The target was the bacterial ThiamineS protein.

Target sequence: MKVLIPGALRSYTDSAQAEADGATLAEVVTALDLQYPGIAFRMVDEQGRIRRHIRFFVDGQPVHDLGRPADPQGELVIVQALSGG

Starting binder sequence: SIEHDEWMATPLTVNGKRYLLAIFYLVREAQIAVILIDSDGVYNGYGLKVPPPRTQRELRRQIKQAVREAIERFRRSPDVSEDVLREIARRILN

The predicted pose of the binder on its target:
Amino acid sequence: MKVLIPGALRSYTDSAQAEADGATLAEVVTALDLQYPGIAFRMVDEQGRIRRHIRFFVDGQPVHDLGRPADPQGELVIVQALSGG
Amino acid sequence: SIEHDEWMATPLTVNGKRYLLAIFYLVREAQIAVILIDSDGVYNGYGLKVPPPRTQRELRRQIKQAVREAIERFRRSPDVSEDVLREIARRILN
Repeated sequence: MKVLIPGALRSYTDSAQAEADGATLAEVVTALDLQYPGIAFRMVDEQGRIRRHIRFFVDGQPVHDLGRPADPQGELVIVQALSGG
Repeated sequence: SIEHDEWMATPLTVNGKRYLLAIFYLVREAQIAVILIDSDGVYNGYGLKVPPPRTQRELRRQIKQAVREAIERFRRSPDVSEDVLREIARRILN
């Protein structure tokens, strides 16, 4: 599926966009980390919870649970709210 | 008082192009963040420090102020058209 990468994480990807697949969104995040080592820890904690400044959206709809099925034709938008203080 | 981070998001379509407008209230930072992302991943952000709201009504008022300021900041970006800013204003500011 297509993944839009927030600006703060583009040091890992060197791109605004990435491609990753998996049966669930959690597996998509794991697949992203295999391509870009370290990126998953910026987005989820050790318990697999989305970090407080990160939100996931699929086709414009909020994601509350990364265990949901991933749509290969869908678009995952990862948003980071904090610009630093 | 509001004790948790809160967020909302609104998908927009403007002139056939898709956008996501995301708004966060970050309790620990005492900040409202306004984020606009297009389907190409072009990202525009604005943050406003606010007094902690005691009610949802106060938070919504602060969100509207943050969005007004974000629109003025985004107007200076070459990546954000007036049509997009007008749609943000229509959706959030009534």

All structures and outcomes described here were computed predictions, unverified by measurement.

The first variant combined p.Arg28Trp and p.Ile37Glu in the binder, and predicted binding was sharply down. In the starting design, loop residue Arg28 lay against the like-charged target Arg52, while Ile37, on strand 3, covered target Val77 and Val79. The variant could not be placed reliably on the target. Burying a carboxylate against two valines was a plausible cause, but neither substitution was tested alone. The starting design remained the baseline.

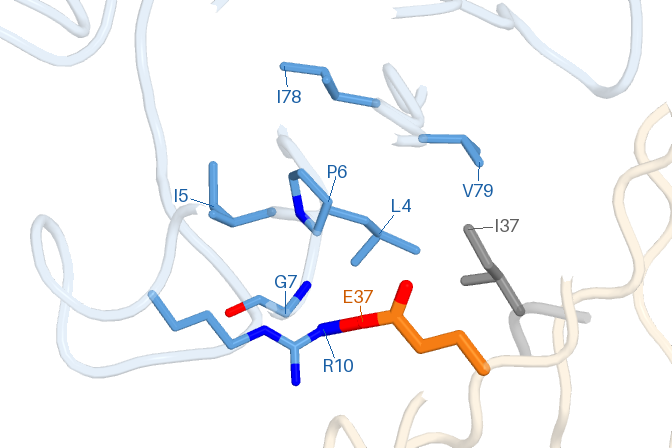
The p.Ile37Glu substitution is shown near target Pro6, Arg10 and Val79, with the old side chain gray, the new one orange and target residues blue. The close-ups each come from a single predicted structure, whose polar contacts are dashed; the text goes by what most predictions agree on, which may be fewer bonds.

The predicted effect of p.Glu29Phe with p.Gly41Gln was a large reduction in binding. Binder Glu29 had formed a salt bridge with target Arg52 and a hydrogen bond with target His53, and the backbone of binder Gly41 had bonded to target Arg10. Phenylalanine could not replace glutamate's polar contacts, but no dependable complex emerged to show which change mattered. Both were dropped.

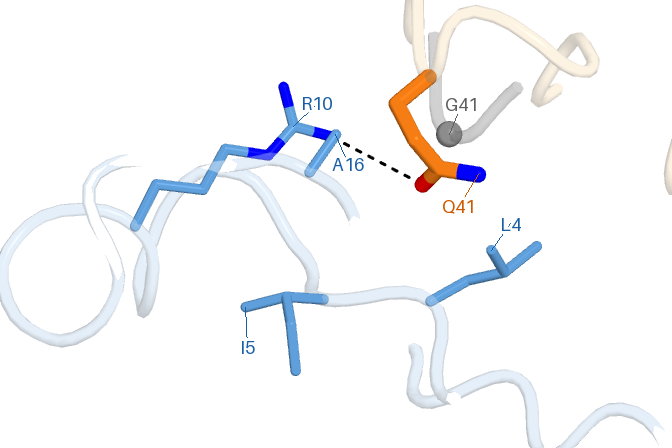
The p.Gly41Gln substitution is shown with target Leu4, Ile5, Arg10 and Ala16.

The substitution p.Ala33Asp was expected to improve binding greatly. On strand 3, alanine had simply rested against target Ala81. Aspartate instead lay against target Leu82 and hydrogen-bonded to its backbone, probably anchoring that loop, since an exposed backbone amide suits a carboxylate. Elsewhere, binder Pro11, Ile35 and Tyr43 gained contacts with target Gly60, Leu82 and Pro6, respectively, while contacts with target His53 and between binder Ile37 and target Val77 were lost. This variant became the baseline.

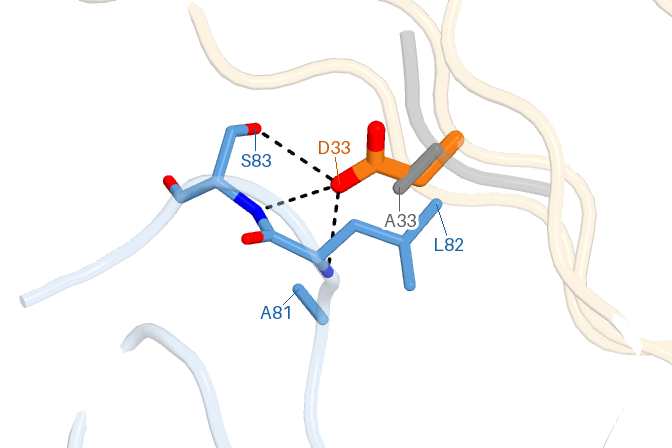
The p.Ala33Asp substitution is shown with target Ala81, Leu82 and Ser83.

For p.Leu20Met with p.Ser39Asp, predicted binding was down. On strand 2, Leu20 had fitted against target Phe57, Gly60 and Val77; methionine lost the valine. Binder loop residue Ser39 had only grazed the target, whereas aspartate put a negative charge near target Glu75. Either poorer packing or repulsion could have been responsible, and neither substitution was kept.

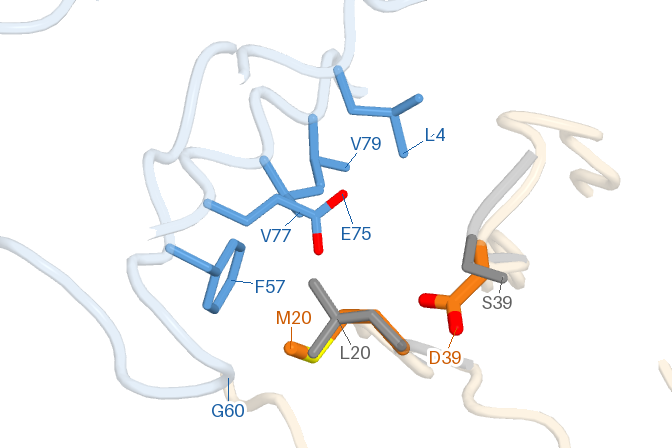
The p.Leu20Met and p.Ser39Asp substitutions are shown with target Phe57, Gly60, Glu75 and Val77.

Judged against the baseline, the modelled effect of p.Ala9Glu was a reduction in binding. Ala9, on strand 1, had sat against target Phe57. Glutamate reached target Pro62 as well, but binder Trp7 lost target Phe57 and binder Pro11 lost target Gly60. A longer, charged side chain apparently disturbed its neighbours on this nonpolar patch, so alanine stayed.

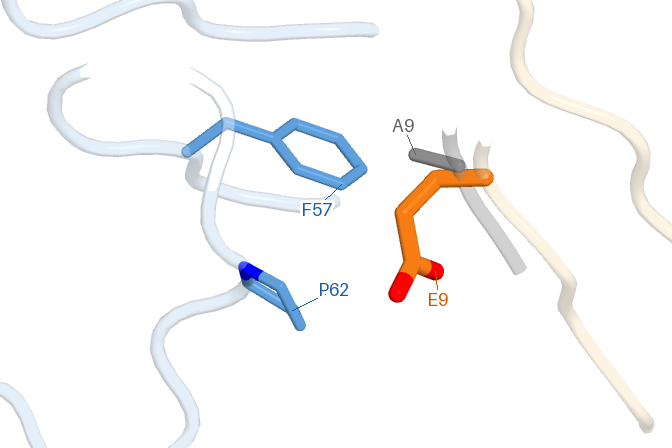
The p.Ala9Glu substitution is shown with target Phe57 and Pro62.

Together, p.Asp33Met and p.Gly47Tyr were expected to weaken binding severely. Methionine removed the carboxylate that bonded to the backbone of target Leu82, and tyrosine added bulk on strand 4, where glycine had just skimmed the same leucine. With no trustworthy bound arrangement, the lost bond and crowding both remained possible explanations. The baseline was unchanged.

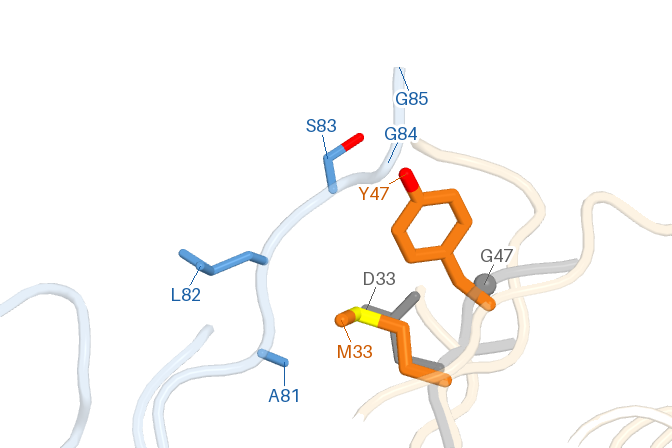
The p.Asp33Met and p.Gly47Tyr substitutions are shown beside the target segment from Ala81 to Gly85.

For p.Arg28Met, predicted binding was essentially flat. Methionine removed the positive charge beside target Arg52 but also gave up most of the contact with it. The two effects may have cancelled, and the substitution was not carried forward.

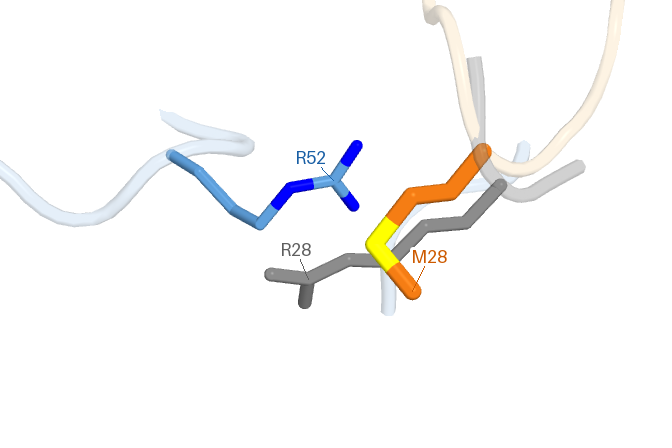
The p.Arg28Met substitution is shown with target Arg52.

The computed effect of p.Val27Met on binding was about neutral. This binder loop valine had no consistent partner, and methionine only brushed target Arg52, suggesting a position at the margin of the interface. Valine was retained.

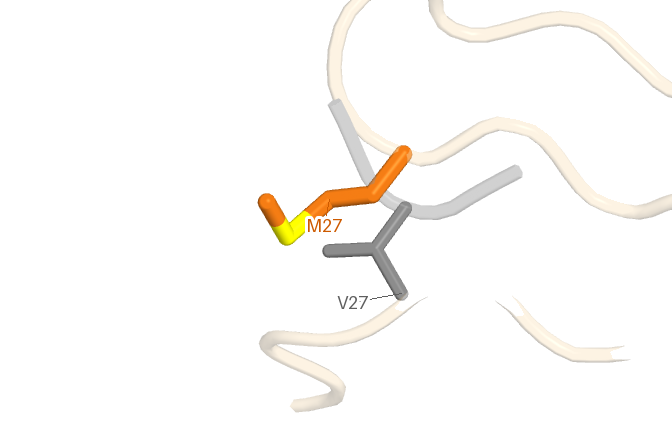
The p.Val27Met substitution is shown with no target residue close enough to draw.

The substitution p.Gly47Asn was expected to leave binding much as it was. Asparagine made only glancing contact with target Leu82, as glycine had, and with target Ser83. The position thus seemed to tolerate a modest polar side chain without benefiting, and the baseline kept glycine.

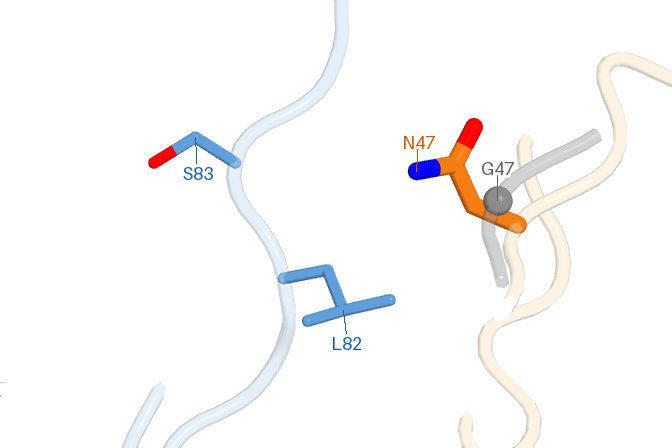
The p.Gly47Asn substitution is shown with target Leu82 and Ser83.

With p.Ile35Ala, modelled binding went down. From strand 3, isoleucine had nestled against target Val79 and Leu82, whereas alanine scarcely reached the valine. Surrounding contacts shifted: the binder regained target His53, and its Tyr43 traded target Pro6 for Leu82. These shifts apparently did not make up for the missing hydrophobic bulk, and isoleucine stayed.

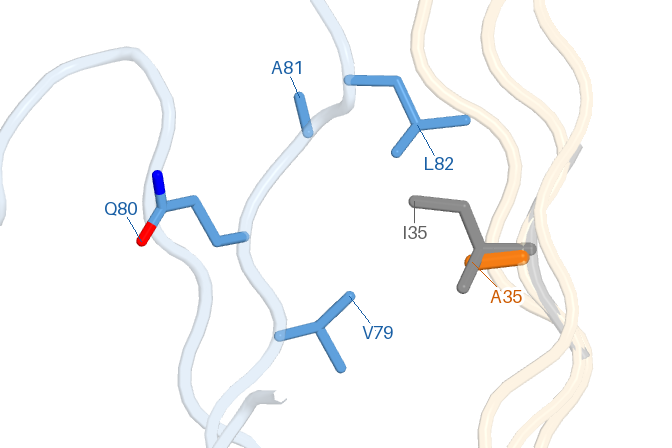
The p.Ile35Ala substitution is shown with target Val79, Gln80, Ala81 and Leu82.

The predicted effect of p.Asp33Phe, relative to the baseline, was a reduction in binding. The ring spread across target Ala81, Leu82 and Ser83, but aspartate's hydrogen bond disappeared and binder Ile35 lost target Leu82. Although contacts with target His53 and Val77 returned, a well-placed polar bond seemed worth more here than broader coverage. Aspartate was retained.

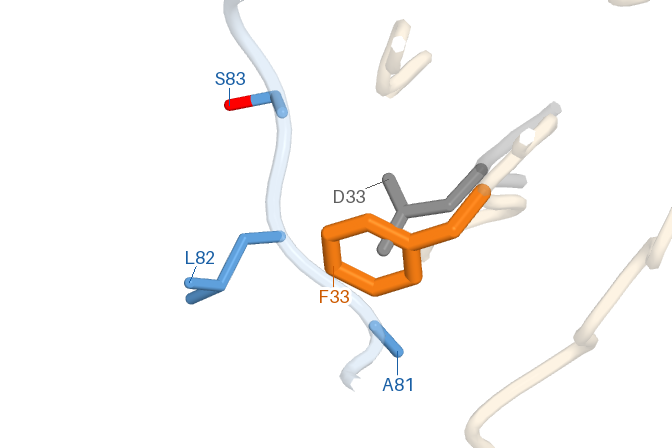
The p.Asp33Phe substitution is shown with target Ala81, Leu82 and Ser83.

The substitution p.Asp5Glu was expected to weaken binding. Both acids formed a salt bridge from this binder loop to target Arg52, so the contacts did not explain the difference. Conserving the charge was not sufficient, and the baseline kept the shorter side chain.

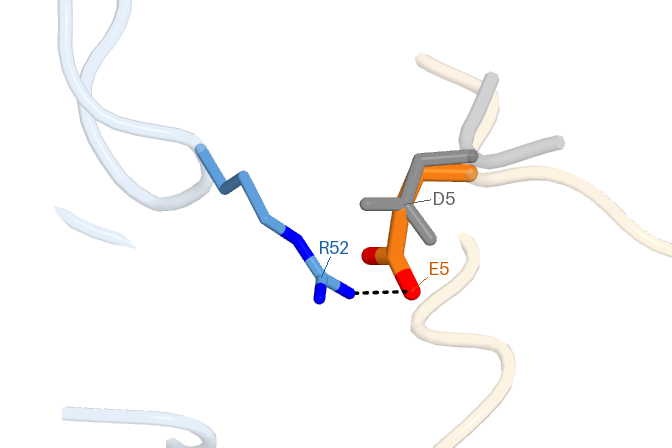
The p.Asp5Glu substitution is shown with target Arg52.

For p.Tyr43Glu, predicted binding was sharply up. On strand 4, tyrosine had leaned on target Pro6. Glutamate preserved that contact while adding a hydrogen bond to the backbone of target Gly7 and a salt bridge with target Arg10, both helical residues. The carboxylate probably suited a site offering a backbone donor and a positive charge together. Binder Glu29 also recovered its bond to target His53. This variant, carrying Asp33 and Glu43, became the baseline.

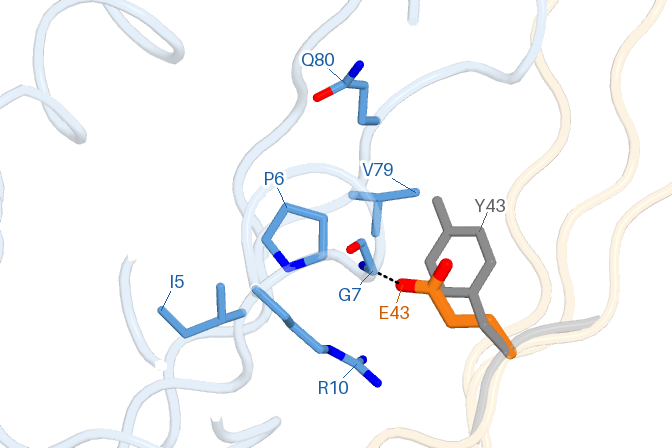
The p.Tyr43Glu substitution is shown with target Pro6, Gly7, Arg10 and Gln80.

The modelled effect of p.Asp38Leu was a reduction in binding. At this strand 3 position, both side chains made only marginal contact with target Leu4, leaving no evident explanation at the interface. Leucine was not adopted.

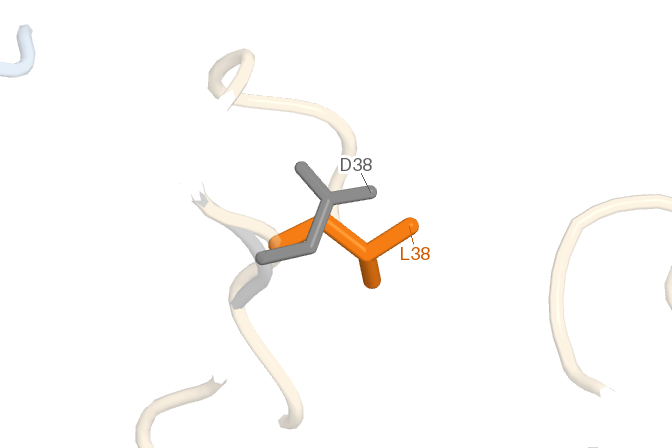
The p.Asp38Leu substitution is shown with no target residue near enough to include.

The pair p.Asp40Thr and p.Gly41Gln was expected to weaken binding greatly. Threonine lost the binder loop aspartate's faint contacts with target Ala16 and Gln17. Glutamine, on strand 4, kept the backbone bond to target Arg10 and added contacts with target Leu4 and Ala16, so lost contact hardly explained the result. Both variants containing Gln41 fared very poorly, suggesting that glycine's small size or backbone freedom mattered, although that substitution was never isolated. The baseline stood.

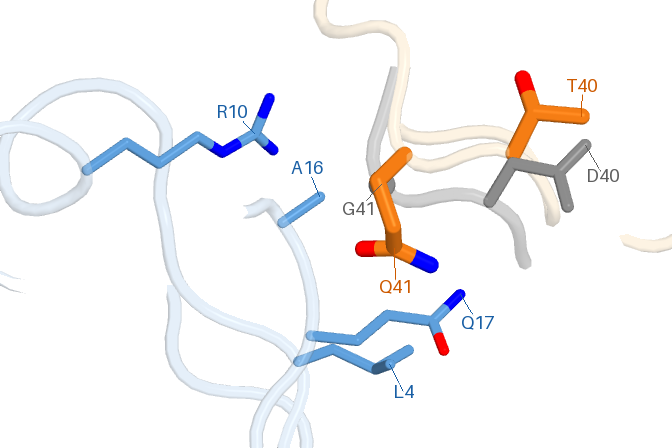
The p.Asp40Thr and p.Gly41Gln substitutions are shown with target Leu4, Arg10, Ala16 and Gln17.

For p.Ala9Gly with p.Phe24Ile, predicted binding was up. Glycine exchanged alanine's packing against target Phe57 for light contact with that ring and the target loop from Gly60 to Pro62. On strand 2, isoleucine kept phenylalanine's contacts with target Arg55 and Ala81 but lost Val79. Binder Asp5 gained a salt bridge with target Arg55, binder Leu26 met target Ala81, and binder Ser39 made a backbone hydrogen bond with target Gln17. Meanwhile, binder Asp33 and Ile35 lost contacts with target Ser83 and Ala81, respectively. Smaller side chains may have let the surfaces settle differently, but neither substitution could be credited alone. Both were kept.

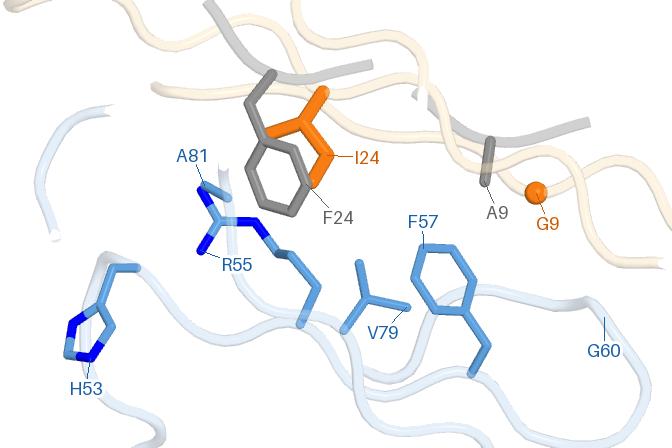
The p.Ala9Gly and p.Phe24Ile substitutions are shown with target Arg55, Phe57, Gly60, Val79 and Ala81.

The best design overall carried p.Ala9Gly, p.Phe24Ile, p.Ala33Asp and p.Tyr43Glu. It was predicted to bind far better than the starting design, and its interface was modelled with confidence.

Final binder sequence: SIEHDEWMGTPLTVNGKRYLLAIIYLVREAQIDVILIDSDGVENGYGLKVPPPRTQRELRRQIKQAVREAIERFRRSPDVSEDVLREIARRILN

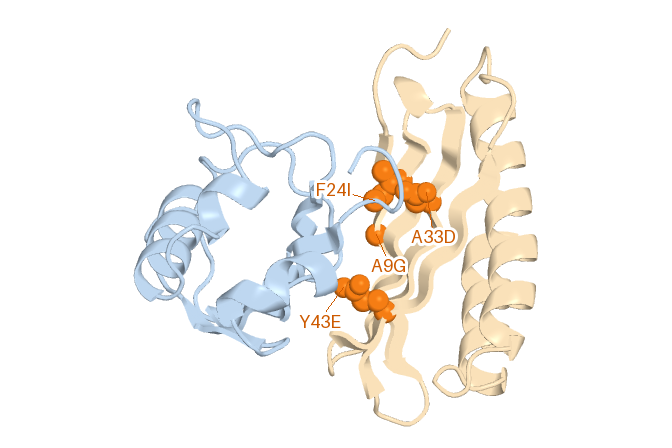
The whole final complex is shown with the target pale blue, the binder pale orange and side chains that differ from the start as orange spheres.

Overall, the predictions favored a nonpolar centre flanked by precisely placed acids. In the centre, binder Trp7, Leu20 and Ala22 covered target Phe57, while binder Ile35 and Ile37 covered target Val79. The clearest gains came from binder Asp33, bonded to the backbone of target Leu82, and binder Glu43, paired with target Gly7 and Arg10. Salt bridges also joined binder Asp5 and Glu29 to target Arg52, and binder Arg18 to target Glu75. Binder Gly9 and Ile24 were favored as a pair, whereas the single substitutions at positions 27, 28 and 47 made little difference.

The predictions disfavored trimming binder Ile35 to alanine, replacing Asp33 or Asp38 with the hydrophobic residues tried, and placing glutamate at position 5 or 9. Less certainly, because the evidence came from paired substitutions, they favored keeping binder position 41 as glycine, position 37 hydrophobic, and negative charge away from target Glu75.